The target is a HipA N-terminal subdomain 1 domain-containing protein from Kosmotogaceae: MRKAVLYYRAEPDRKIPIGFLVFDGKHYSFEYDETALKNSETSSLIDILPFSRQTVTYSNKLFPFFSRRLPDKKRRDYHTILDRFGIRNNAELELLFVNNGRLPTDNFEITEIR

The starting binder is a nanobody, numbered sequentially along its chain: QVQLVESGGGLVQAGGSLRLSCTASGRTFSLASMAWFRQAPGKERDRVSAINLLTGTTWYHDSVKGRFTISRDNAKNTVYLQMNSLKPEDTAVYYCAAKTSFLGDKPESYQYWGQGTQVTVSS

The site spans target strands carrying Lys3, Val5, Pro17, Phe20 and Glu31, with Asp33 in an adjoining loop and Glu34, Thr35 and Leu37 in a helix. The nanobody's CDR1 meets Lys3, CDR2 covers the hydrophobic patch around Phe20, and CDR3 lies along Glu31 and Glu34. All structures and shifts in binding here come from computation, not measurement.

The first round changes binder phenylalanine 102 to asparagine, and predicted affinity decreases sharply. In CDR3, Phe102 rests against target Phe20 and Glu31 and makes a backbone hydrogen bond to the latter. The small polar amide yields no reliable docking, which suggests that the ring's packing matters.

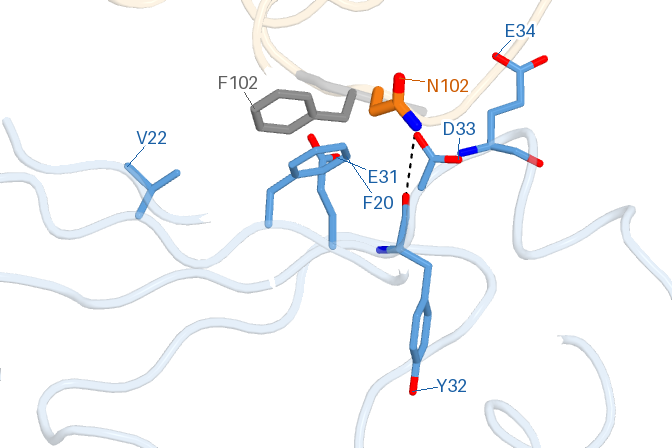
Phenylalanine 102 (gray) to asparagine (orange), with target residues in blue, including Phe20 and Glu31. The close-ups each come from a single predicted structure, whose polar contacts are dashed; the text goes by what most predictions agree on, which may be fewer bonds.

Changing phenylalanine 29 to methionine in CDR1 is predicted to be damaging. Phe29 has a backbone hydrogen bond to target Lys3, which methionine could also make, so the contacts do not explain why the complex becomes uncertain.

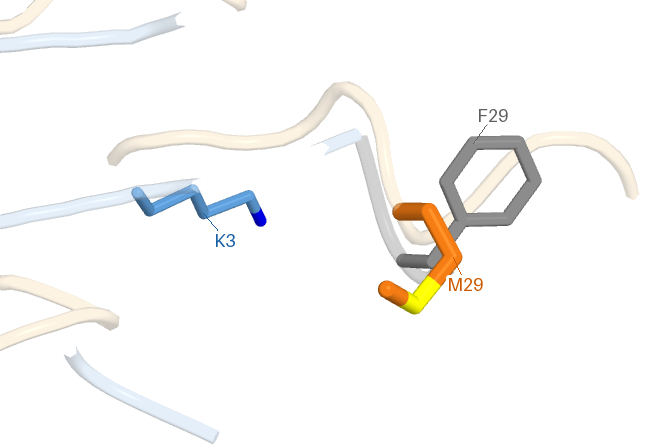
Phenylalanine 29 to methionine, beside target Lys3.

With phenylalanine 102 to threonine, the nanobody comes out far behind in the prediction. It has no convincing placement, and a short, branched side chain probably cannot cover target Phe20 as the ring does.

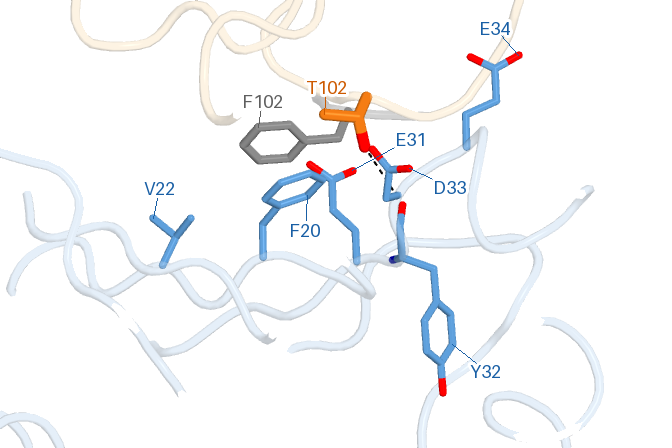
Phenylalanine 102 to threonine, near target Phe20 and Glu31.

In CDR2, asparagine 52 to isoleucine is predicted to be very damaging. Asn52 lies against target Phe20, but a greasier neighbor for that ring leaves the binding mode unresolved. The amide's shape or polarity may help to organize the loop.

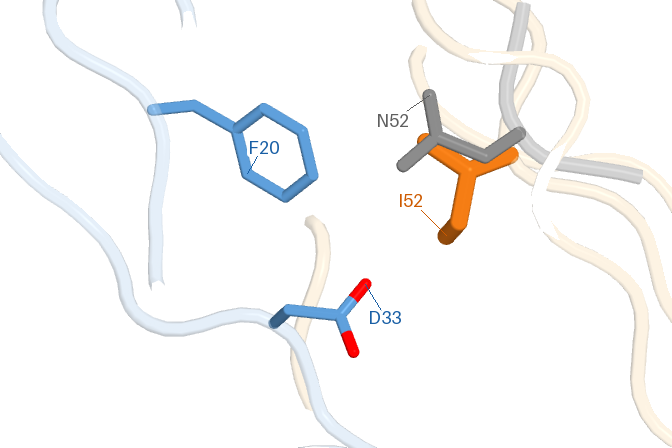
Asparagine 52 to isoleucine, with target Phe20 and Asp33.

The nanobody carrying phenylalanine 102 to methionine is predicted to bind much worse. No dependable arrangement replaces the ring's contacts with target Phe20 and Glu31. Methionine is large and nonpolar, so hydrophobicity alone seems insufficient without a flat, rigid face.

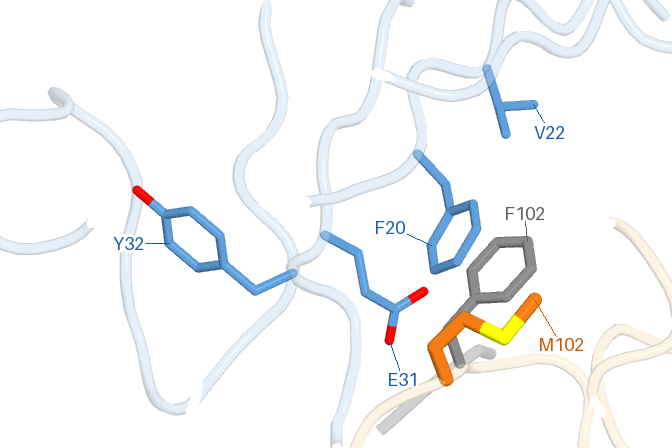
Phenylalanine 102 to methionine, near target Phe20, Val22 and Glu31.

Predicted affinity decreases steeply on changing threonine 55 to tryptophan in CDR2. Thr55 nestles among target Val5, Pro17 and Phe20. The variant cannot be placed with confidence, plausibly because the indole is too bulky for that space.

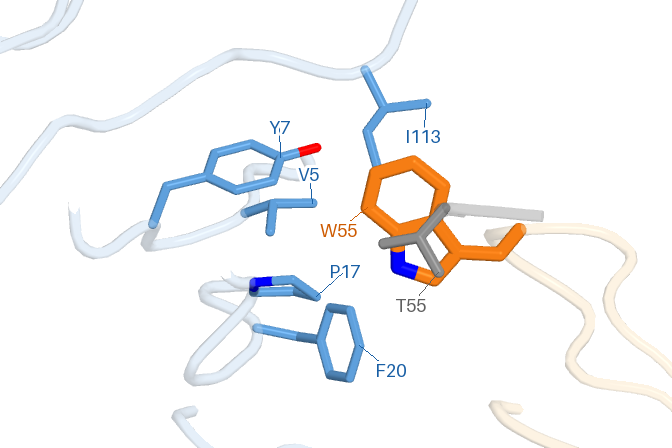
Threonine 55 to tryptophan, among target Val5, Pro17 and Phe20.

Alanine 32 to serine in CDR1 comes out ahead in the prediction, giving a new best design so far. Ala32 has no lasting target contact, and serine only grazes target Lys3. Elsewhere, however, binder Phe29 now leans on Lys3, binder Leu31 gains a backbone hydrogen bond to it, and binder Leu54 reaches target Phe20. The hydroxyl may act indirectly, by settling the loops.

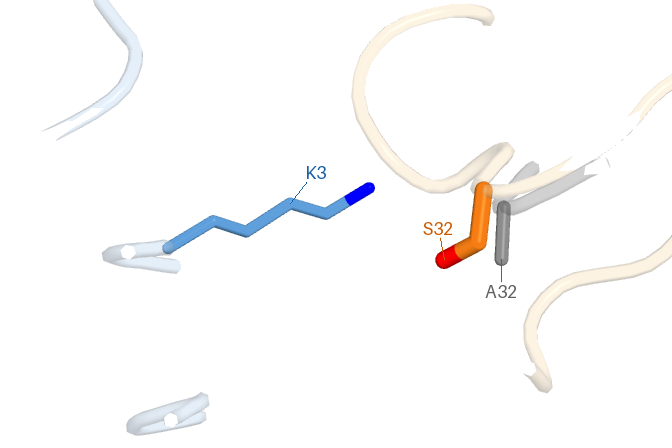
Alanine 32 to serine, beside target Lys3.

On this Ser32 background, binder phenylalanine 102 to arginine is predicted to be severely damaging. Arginine could in principle pair with target Glu31, but no credible complex emerges. Charge apparently cannot substitute for aromatic packing against target Phe20.

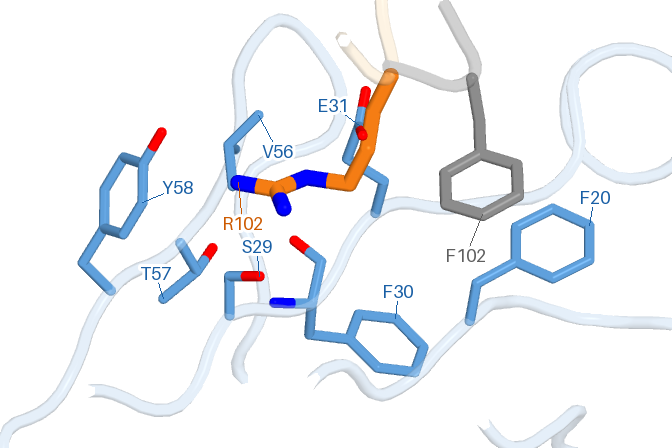
Phenylalanine 102 to arginine, overlaid on the earlier design's pose, with target Phe20, Glu31 and Val56.

Aspartate 105 to glutamate in CDR3 is predicted to be tolerated, with no clear gain, and is not kept. The longer side chain forms a salt bridge with target Lys38 but remains near the negative charge of target Glu34, so the likely repulsion persists.

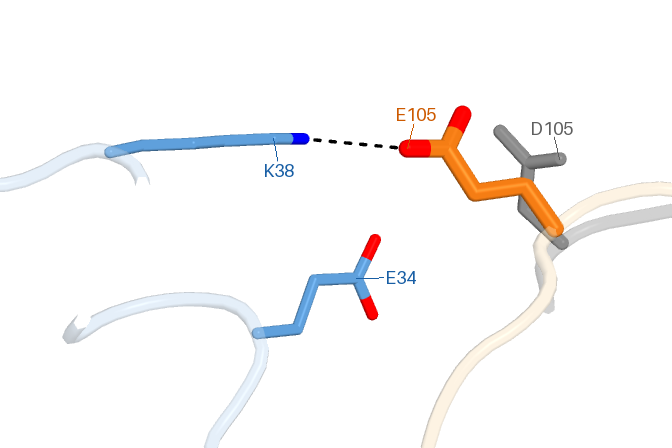
Aspartate 105 to glutamate, with target Glu34 and Lys38.

Changing serine 30 to methionine in CDR1 decreases predicted affinity. Serine brushes target Met1 and Lys3, whereas methionine brushes only Lys3, and binder Phe29 loses its packing on that lysine. The extra bulk may displace the loop.

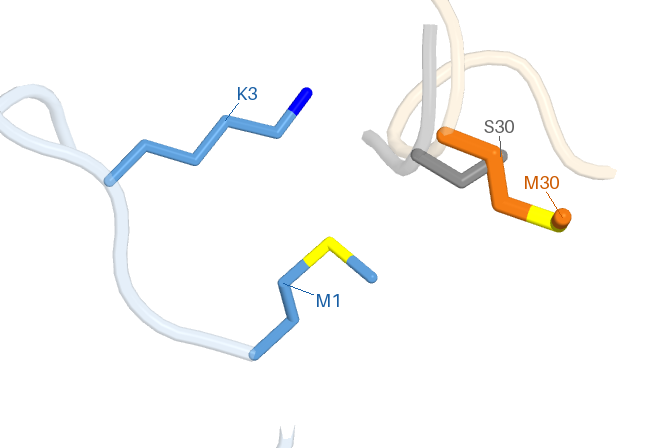
Serine 30 to methionine, near target Met1 and Lys3.

The next round pairs threonine 55 to leucine with threonine 57 to arginine in CDR2, and predicted affinity increases, so both are carried forward. Leu55 keeps the contacts with target Val5, Pro17 and Phe20, a nonpolar patch suited to leucine. Where Thr57 only skims target Thr35, Arg57 lies against it, hydrogen-bonds to it and forms a salt bridge with target Asp33.

Meanwhile, target Glu34 loses both its salt bridge to framework Arg47 and its unfavorable proximity to binder Asp105, and binder Leu54 leaves target Val5. Because the changes arrive together, neither can take the credit alone.

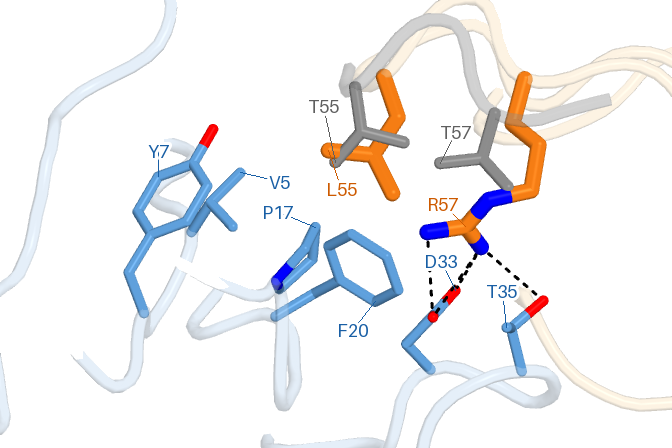
Threonine 55 to leucine and threonine 57 to arginine, with target Val5, Pro17, Phe20, Asp33 and Thr35.

Leucine 31 to glutamine in CDR1 falls far behind the best design so far in the prediction. The backbone hydrogen bond to target Lys3 survives, and although binder Arg57 loses its packing against target Thr35, that hardly accounts for so large a drop.

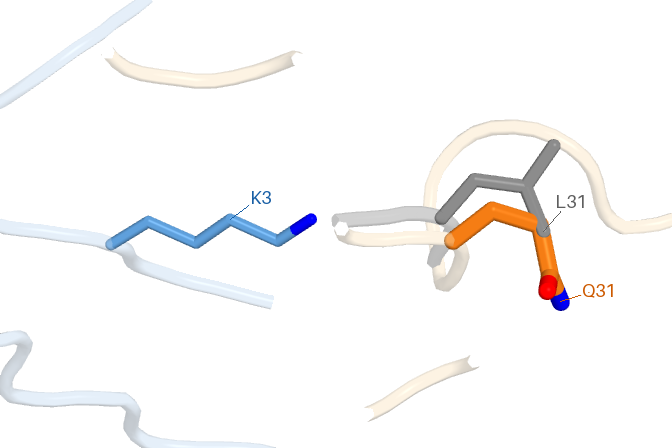
Leucine 31 to glutamine, beside target Lys3.

Combining phenylalanine 29 to leucine with asparagine 52 to tyrosine gives a nanobody predicted to bind far worse. Beforehand, Phe29 contacts target Met1 and Lys3, and Asn52 lightly touches target Phe20 and Asp33. Afterward the docking is uncertain. Tyrosine may crowd the CDR2 interface, but the two effects cannot be separated.

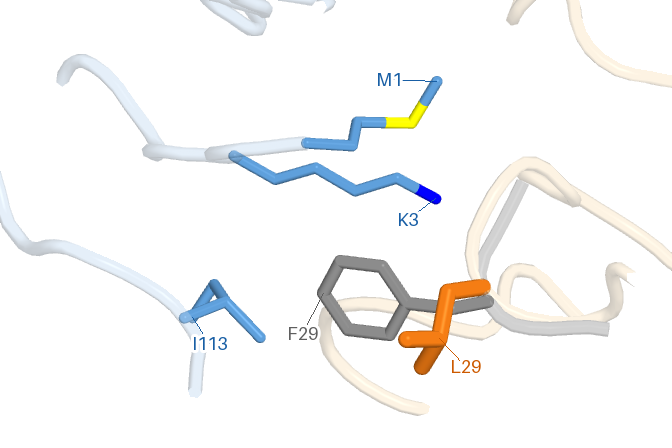
Phenylalanine 29 to leucine, overlaid on the earlier design's pose, with target Met1, Lys3 and Ile113.

In CDR3, serine 101 to arginine is predicted to be advantageous and is retained. Serine makes only glancing contact with target Glu31, while arginine extends to lie against target Val56. That reach, with a positive charge near an acidic residue, probably outweighs the loss of packing between binder Arg57 and target Thr35.

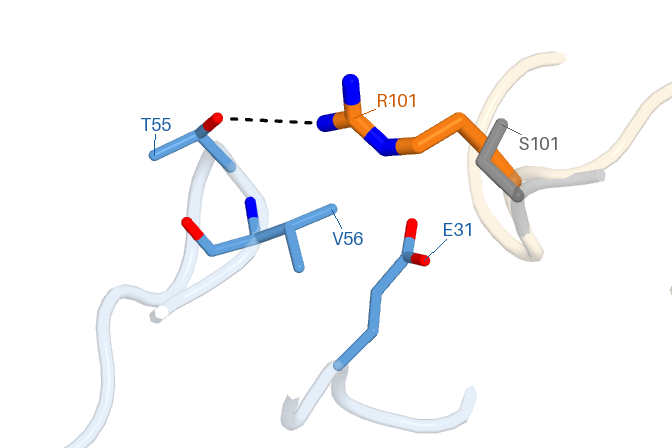
Serine 101 to arginine, with target Glu31, Thr55 and Val56.

Nearby in CDR3, leucine 103 to isoleucine comes out behind in the prediction. Leucine fits against target Glu31, Glu34 and Leu37. Isoleucine keeps the backbone hydrogen bond to Glu31 but packs only against Glu34, suggesting that branching nearer the backbone fits poorly. Binder Ser30 also loses packing on target Met1, and a new backbone hydrogen bond between binder Gly104 and target Glu34 does not compensate.

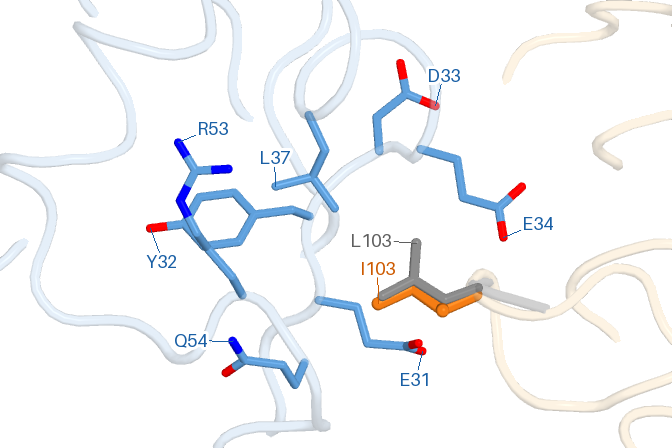
Leucine 103 to isoleucine, among target Glu31, Glu34 and Leu37.

With phenylalanine 29 to aspartate, the nanobody is predicted to bind better and becomes the best design so far. The backbone hydrogen bond to target Lys3 remains, although binder positions 29 and 30 stop packing against target Met1 and binder Leu31 loses its bond to Lys3. These losses do not explain a gain. A carboxylate near the lysine may help electrostatically, though no salt bridge is seen.

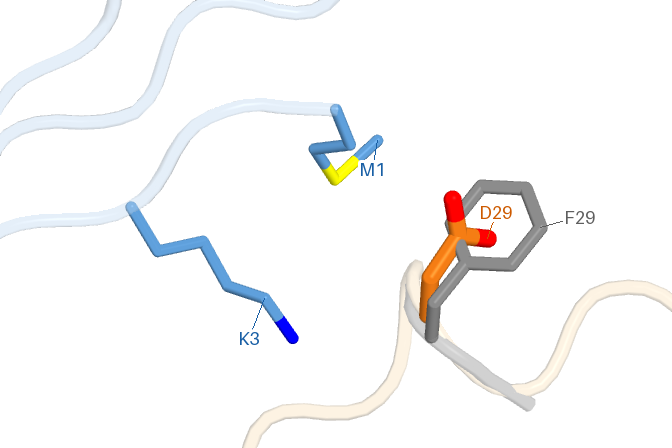
Phenylalanine 29 to aspartate, near target Met1 and Lys3.

Arginine 101 to valine in CDR3 is predicted to be damaging. In the best design so far, Arg101 now forms a salt bridge with target Glu31 as well as touching target Val56. Valine preserves only the Val56 contact. Binder Leu31 regains its backbone bond to target Lys3, but the lost charge pair seems to matter more.

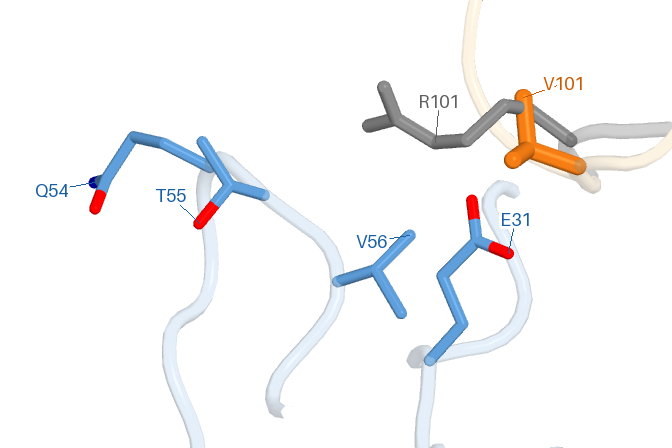
Arginine 101 to valine, with target Glu31 and Val56.

Serine 30 to histidine in CDR1 leaves predicted affinity about the same, so serine stays. The imidazole turns a faint contact with target Met1 into proper packing, which appears to be worth little at this chain terminus.

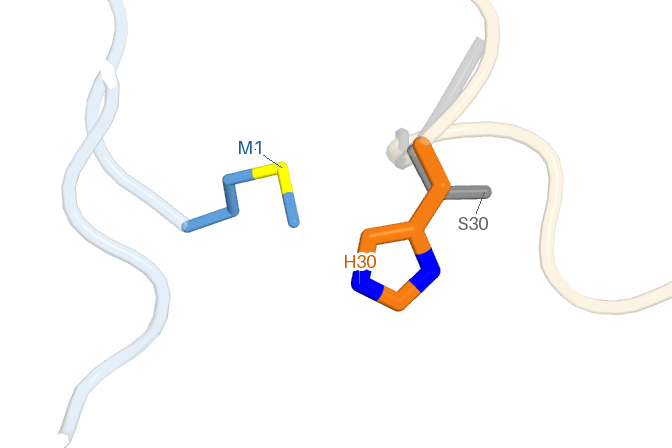
Serine 30 to histidine, beside target Met1.

The best design overall carries Asp29, Ser32, Leu55, Arg57 and Arg101, and is predicted to bind far better than the start, with a confidently modelled interface: QVQLVESGGGLVQAGGSLRLSCTASGRTDSLSSMAWFRQAPGKERDRVSAINLLLGRTWYHDSVKGRFTISRDNAKNTVYLQMNSLKPEDTAVYYCAAKTRFLGDKPESYQYWGQGTQVTVSS

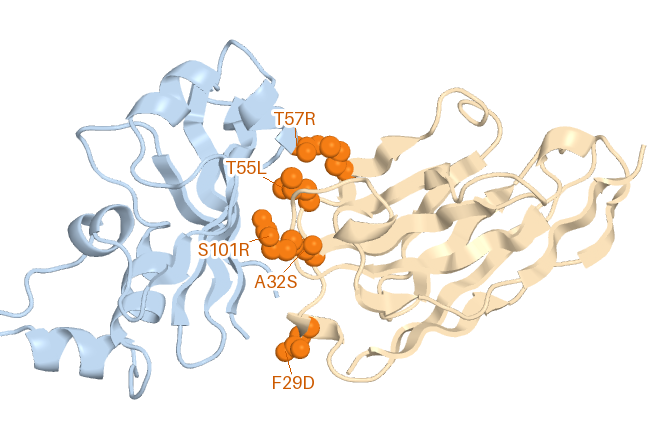
The final complex, with the target pale blue, the binder pale orange and side chains that differ from the start as orange spheres.

The predictions favor a hydrophobic center on the binder: aromatic Phe102 against target Phe20, Leu54 and Leu55 over the neighboring nonpolar surface, and Leu103 reaching target Leu37. Backbone hydrogen bonds tie binder positions 102 and 103 to target Glu31, and position 29 to target Lys3. Around this center they favor complementary charge, with binder Arg101 at target Glu31 and binder Arg57, tested only alongside Leu55, at target Asp33. In CDR1 they prefer aspartate at 29 and serine at 32, and accept serine or histidine at 30.

On the binder, the predictions argue against giving up the ring at 102, placing tryptophan at 55 or isoleucine at 52 or 103, and trading the charge at 101 for valine. They also disfavor methionine at 29 or 30 and glutamine at 31.